The target is a Nitrosopumilus output domain-containing protein from Nitrososphaeria, or possibly one domain of it: MQNQHATNHDEFVIRVSKLVREHLTRVLGNSTVMVIDSWLRQRGCRGIEDVCIDPEKVKLYLHMIFRDAAILLENEVARALEEEFLSYPEDNDHVKEVMLIVKKLRTHNR

The starting binder is a nanobody, numbered sequentially along its chain: EVQLVESGGGVVQPGGSLRLSCAASGSISGLIRMAWYRQAPGKQRELVALITGVGTPLSADSVKGRFTISRVNAKDTVYLQMNSLRPEDTALYYCYMLLIRGGGFPDYWGQGTLVTVSS

Folding the sequences together gives this model.
Amino acid sequence: MQNQHATNHDEFVIRVSKLVREHLTRVLGNSTVMVIDSWLRQRGCRGIEDVCIDPEKVKLYLHMIFRDAAILLENEVARALEEEFLSYPEDNDHVKEVMLIVKKLRTHNR
Amino acid sequence: EVQLVESGGGVVQPGGSLRLSCAASGSISGLIRMAWYRQAPGKQRELVALITGVGTPLSADSVKGRFTISRVNAKDTVYLQMNSLRPEDTALYYCYMLLIRGGGFPDYWGQGTLVTVSS
């Protein structure tokens, strides 16, 4: 039971992380993403795609690096995540988790 | 140290066009992005468009389809082509640059160039 939940969650985290990284690499370029990853890892994140674990912390760091441009990147990531999981049932636990991440990414404090 | 100098602002009628230029002096190694921001009277500064170090442009929804950001690879210069200008585009337009340097993310701002859209 515990192994199956951990395995399924690990696969989910990997899938979300891959999608986020692919999208950001297309927009920013691989060298830029790698430097941002290094910067974030020094500050306790696994990398720029770490939205599943602590989306508020990753969002904070994106705003520190990108300032106002972070809003554009966050909206693009939110849209990509939403589109990837559109076909899944709404009562799926992974879909619920993704939609919470999407909501947090779209929340832009004033 | 990097210095940014904007040019190309002016007065134009609605529906007109302007091309803004921003020239960077100094080393821009480690470039993350160049961008244009604007600030209209009584409003907060807002991002208009950016271009990443690999040349990917992104634009705010309010100017999408009308404004195009571009960069000449051999030059430290970015341009903003503004077409179909509207009175609400009236603002002071700022050039912006973000770099990766020494483990940090220094940024640089120009002093701005004024764009006025009025009949």

The site is mostly helical. It includes the nonpolar target residues V27, L28, V35, W39, I65, F66, A69, L72 and L73, the charged D68 and E76, and the loop residues G29 and R67. All structures and effects on binding here come from prediction, not from measurement. Each candidate mutates the template, meaning the best design so far, and is compared with it.

## Candidate 1: F105V

Binder F105, in CDR3, rests against target W39 and I65. What happens when valine replaces it?

Prediction: F105V is expected to impair binding. The model cannot place this candidate reliably on the target. Valine is nonpolar but probably too short to fill the space that the ring occupied.

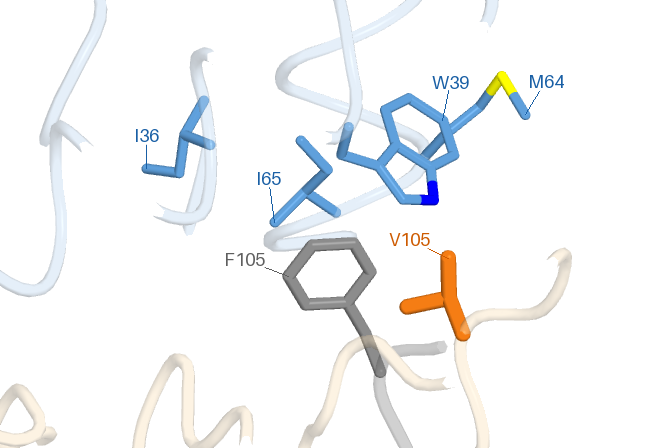
F105V near target W39 and I65, with the old side chain in gray, the new one in orange and target residues in blue. Here and below, any dashes link polar atoms that lie close in one sampled model; only those that persist from model to model count as bonds in the text.

## Candidate 2: L58I

Binder L58, in CDR2, contacts target L72. How does its isomer isoleucine fare?

Prediction: The mutation is predicted to be deleterious, and the binding arrangement becomes uncertain. Isoleucine branches closer to the backbone than leucine, so shape may matter here as well as hydrophobicity.

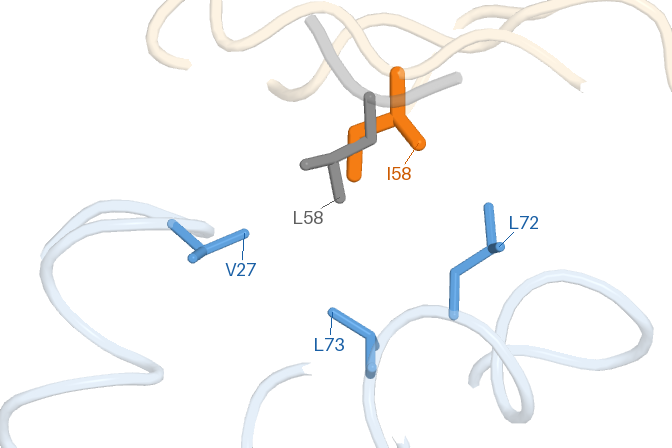
L58I with target V27, L72 and L73.

## Candidate 3: T52L

Binder T52, in CDR2, hydrogen-bonds to the backbone of target V27 and lies against V27 and L28. What does leucine do here?

Prediction: T52L is predicted to diminish binding, with no dependable model of the complex. Leucine lacks the hydroxyl needed for that bond, and its extra bulk may also fit poorly.

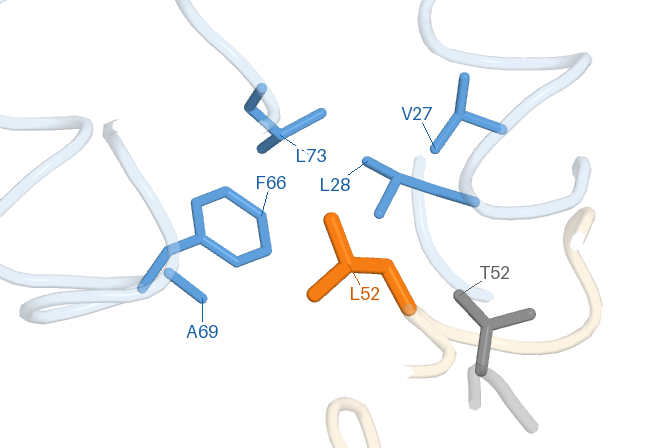
T52L with nearby target residues, including V27 and L28.

## Candidate 4: T56V

Binder T56, also in CDR2, touches target V27 and hydrogen-bonds to its backbone. What follows from T56V?

Prediction: Binding is predicted to improve. V56 keeps the contact with V27 and gives up the hydrogen bond. Valine resembles threonine with a methyl in place of the hydroxyl, so nonpolar contact seems more useful here than the bond. T56V enters the template.

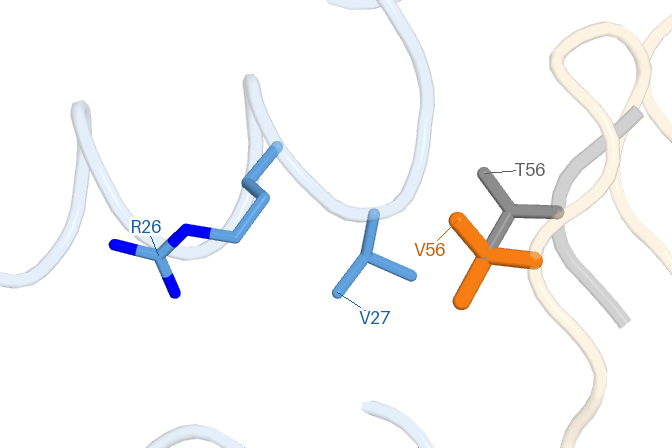
T56V beside target R26 and V27.

## Candidate 5: F105W

Binder F105 sits against target W39 and I65. What is the effect of a larger aromatic, tryptophan?

Prediction: The model expects F105W to impair binding. W105 still meets W39 but loses I65. Together with the valine result, this suggests that the patch suits the size and shape of phenylalanine.

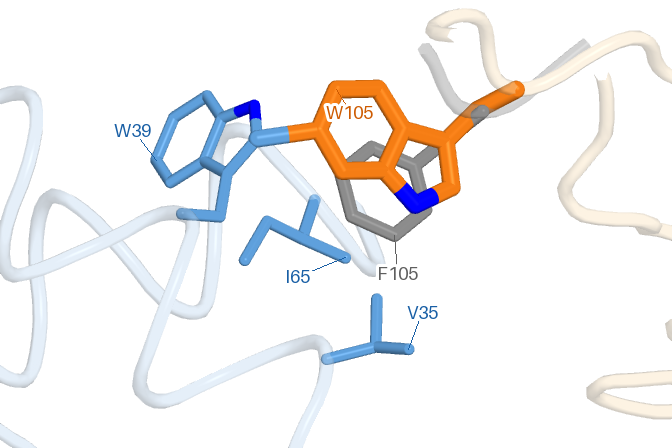
F105W with target V35, W39 and I65.

## Candidate 6: S59R

Binder S59, in CDR2, only grazes target L72. What does a long, positively charged arginine change?

Prediction: S59R is predicted to be neutral. R59 likewise just brushes L72, so the position is probably too peripheral to matter much. The template keeps serine.

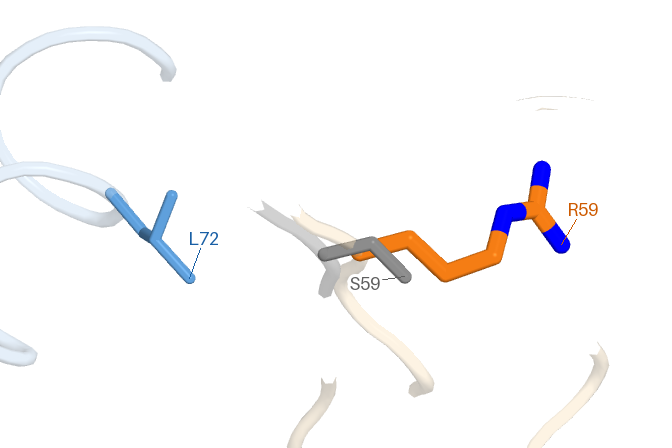
S59R near target L72.

## Candidate 7: V54F

In the template, binder V54 of CDR2 lies against target L28 and G29. How does phenylalanine fare there?

Prediction: V54F is predicted to be strongly deleterious, and the model finds no convincing placement. Glycine has no side chain, so V54 approaches the target's backbone, where there may be no room for a ring.

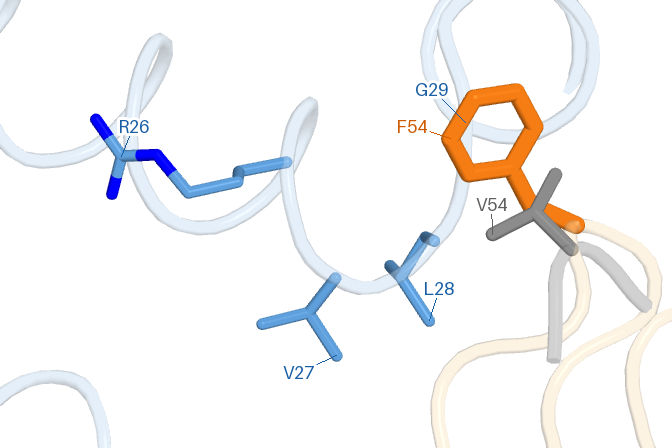
V54F beside target R26, V27, L28 and G29.

## Candidate 8: L58E

Binder L58 now touches target L72 and E76. What happens with glutamate?

Prediction: L58E is predicted to diminish binding sharply, leaving the position of the binder in doubt. A carboxylate is a poor partner for L72 and would probably be repelled by E76.

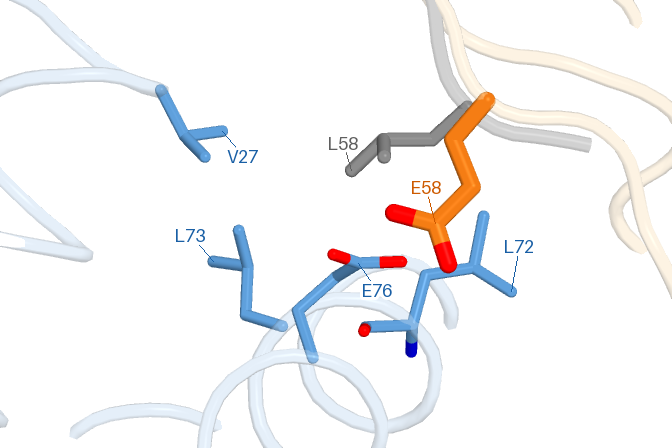
L58E laid onto the template's pose, with target V27, L72, L73 and E76.

## Candidate 9: T52I

Binder T52 contacts target V27 and hydrogen-bonds to its backbone. What about isoleucine, which branches as threonine does?

Prediction: The mutation is predicted to impair binding severely, and no reliable complex emerges. Isoleucine and leucine both remove the hydroxyl and add bulk, so either change could be responsible. A small hydrogen-bond donor appears to suit this position.

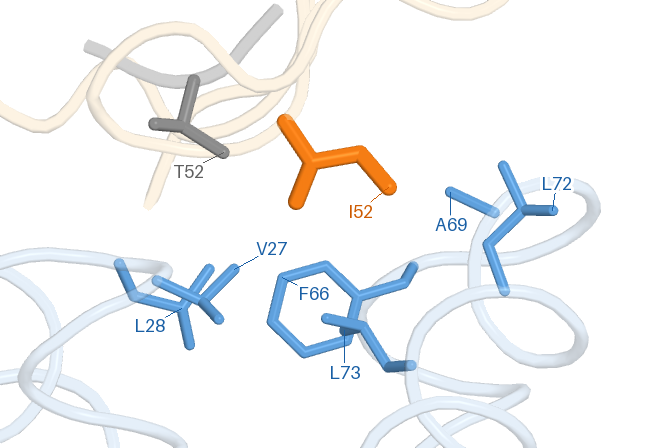
T52I with surrounding target residues, including V27, L28 and F66.

## Candidate 10: L50E

Binder L50, in CDR2, rests on target L72. What does a negative charge do at this position?

Prediction: L50E is predicted to be highly deleterious, with no trustworthy docking. Glutamate would likely lose its surrounding water against a nonpolar surface that offers nothing to offset the charge.

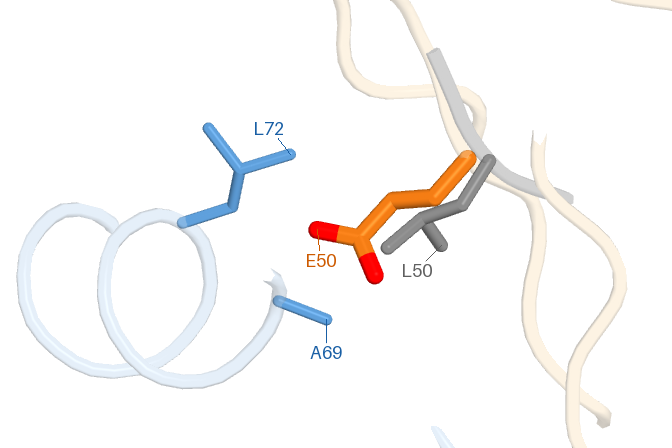
L50E laid onto the template's pose, with target A69 and L72.

## Candidate 11: V56R

Binder V56 lies against target V27, with E76 in the vicinity. How does arginine fare?

Prediction: Predicted binding is greatly diminished, and the model no longer settles on a placement. Although arginine could in principle pair with E76, it is probably a poor cover for V27. Target R26 and R79 may also repel it.

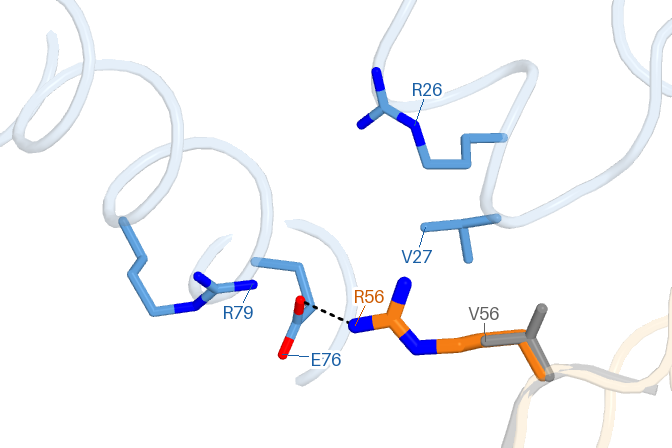
V56R with target R26, V27, E76 and R79.

## Candidate 12: V56F

Binder V56 has target V27 as its partner. What happens when it becomes phenylalanine?

Prediction: V56F is predicted to boost binding. F56 retains V27 and also reaches E76. The position seems to have room for a larger side chain and to favor a nonpolar one, which fits the valine and arginine results. F56 is carried forward in the template.

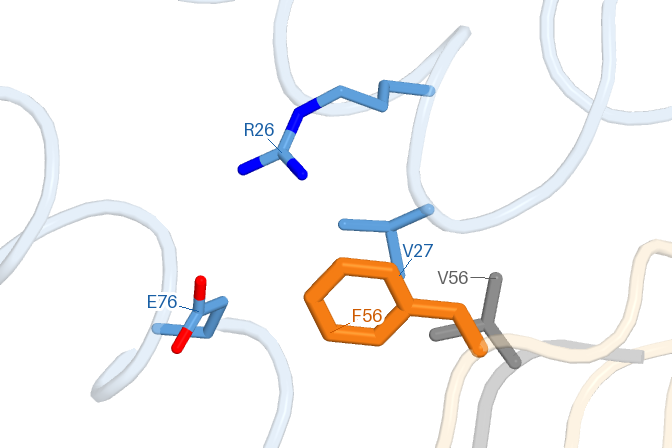
V56F with target R26, V27 and E76.

## Candidate 13: Y96G

Binder Y96, at the base of CDR3, makes only faint contact with target R67. What follows from replacing it with glycine?

Prediction: Y96G is predicted to impair binding greatly, and the modelled complex becomes unreliable. So faint a contact does not explain this. Losing the ring and loosening the backbone may instead disturb the nanobody's own structure.

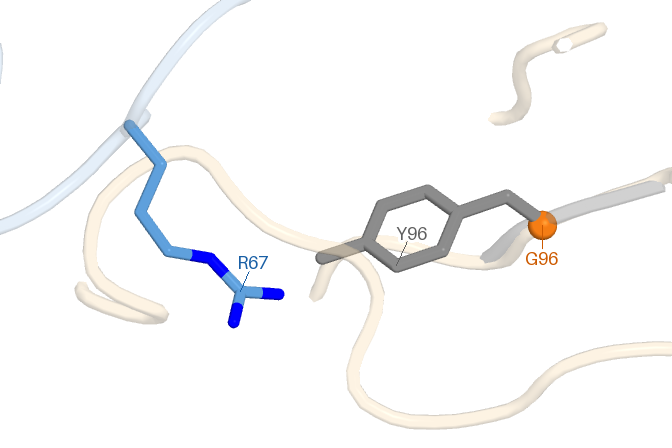
Y96G laid onto the template's pose, with target R67.

## Candidate 14: L58F

Binder L58 contacts target L72 and E76. What does phenylalanine do here?

Prediction: The model expects L58F to be deleterious. F58 keeps both partners and adds V27 and L73, so the contacts alone do not account for the result. The ring may fit with strain or crowd the nearby binder residue F56.

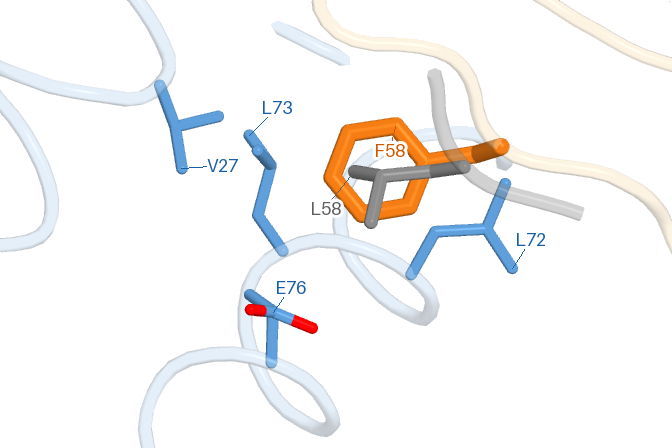
L58F with target V27, L72, L73 and E76.

## Candidate 15: F105V

Binder F105 still lies against target W39 and I65. How does valine fare now that the template carries F56?

Prediction: F105V is again predicted to diminish binding. V105 makes no consistent contact with the target, which supports the idea that valine cannot reach this patch.

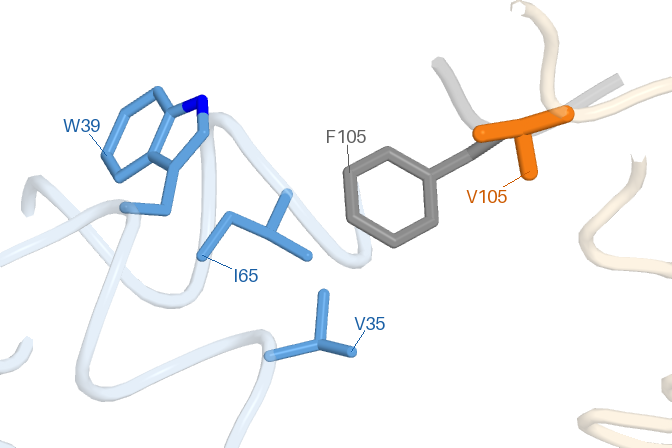
F105V with target V35, W39 and I65.

## Candidate 16: L50Y

Binder L50 sits against target L72. What is the effect of tyrosine?

Prediction: L50Y is predicted to be strongly deleterious, even though Y50 touches A69 as well as L72. A bulky ring with a polar tip may be hard to accommodate here. As with glutamate, the likely lesson is that this surface prefers a moderately sized, wholly nonpolar side chain.

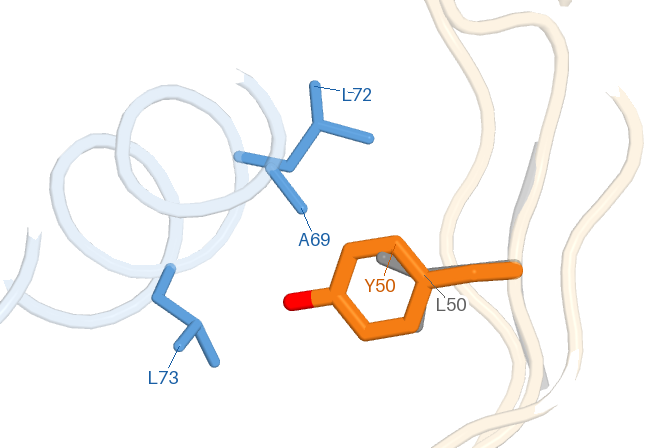
L50Y with target A69, L72 and L73.

## Candidate 17: L58I

Binder L58 touches target L72 and E76. What does isoleucine do with F56 present?

Prediction: L58I is predicted to impair binding in this template too. I58 holds on to L72 but loses E76. Leucine seems to offer the reach that isoleucine lacks, without the bulk of phenylalanine or the charge of glutamate.

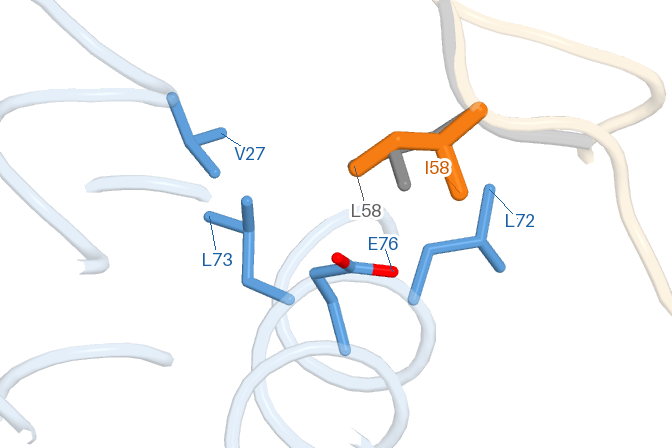
L58I with target V27, L72, L73 and E76.

## Candidate 18: R33L

Binder R33, in CDR1, lies against target A69. Its initial hydrogen bond to the backbone of target F66 is absent in the current template. What happens with leucine?

Prediction: R33L is predicted to be strongly beneficial. L33 itself touches F66 and A69 only lightly, but its surroundings change. Binder L98 now contacts target F66, and the backbone of binder F105 gains a hydrogen bond to target R67, while binder Y37 loses one to target D68. Removing a long, charged side chain from a largely nonpolar area may let CDR3 settle closer. R33L joins the template.

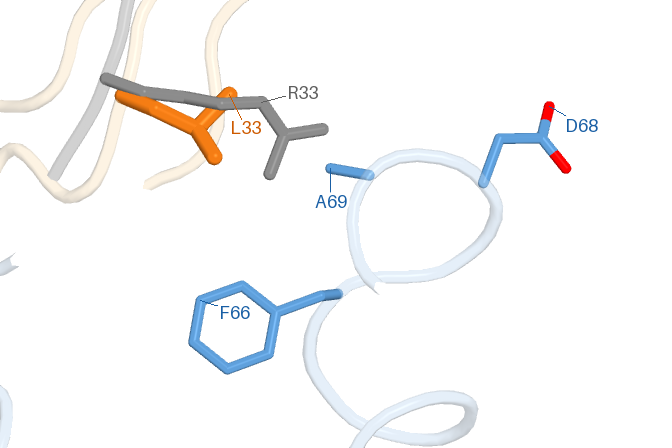
R33L with target F66, D68 and A69.

## The resulting design

The best design overall is candidate 18, which differs from the start by R33L and T56F, the latter reached by way of valine. It is predicted to bind far better than the starting nanobody, and its interface is modelled with confidence.

Its sequence is: EVQLVESGGGVVQPGGSLRLSCAASGSISGLILMAWYRQAPGKQRELVALITGVGFPLSADSVKGRFTISRVNAKDTVYLQMNSLRPEDTALYYCYMLLIRGGGFPDYWGQGTLVTVSS

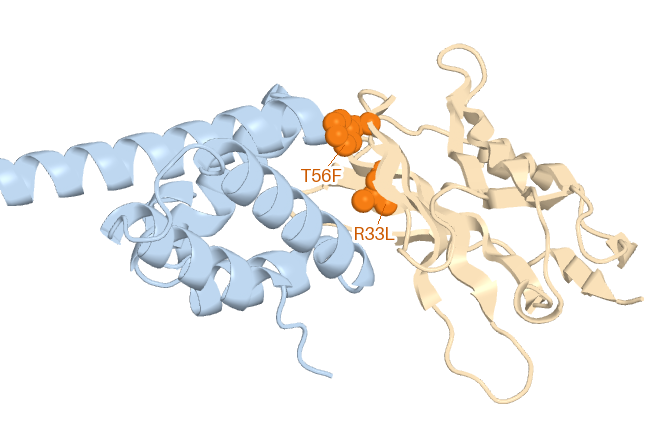
The whole final complex, with the target in pale blue, the binder in pale orange and the side chains that differ from the start as orange spheres.

## What this target wants

The predictions favor a mostly nonpolar binder surface with a few well-placed polar bonds. In CDR2, they favor leucine at binder positions 50 and 58, which together cover target A69, L72, L73 and E76. Position 52 suits threonine, which bonds to the backbone of target V27. Position 54 suits a compact valine against target L28 and G29, while position 56 benefits from phenylalanine across target V27 and E76.

In CDR3, the predictions favor F105 against target V35, W39 and I65, with Y96 retained, perhaps for structural support. In CDR1, they prefer leucine to arginine at position 33. Binder I32, Y37, L47, L98 and I100 also contact the target, and binder D107 forms a salt bridge with target R67, but none of these was varied.

The changes to avoid, according to the predictions, are glutamate at 50 or 58, arginine at 56, aromatic rings at 50, 54 or 58, larger nonpolar residues at 52, and glycine at 96. Even close substitutes, such as isoleucine at 58 or tryptophan at 105, are disfavored, so each side chain should match the shape of its patch as well as its chemistry.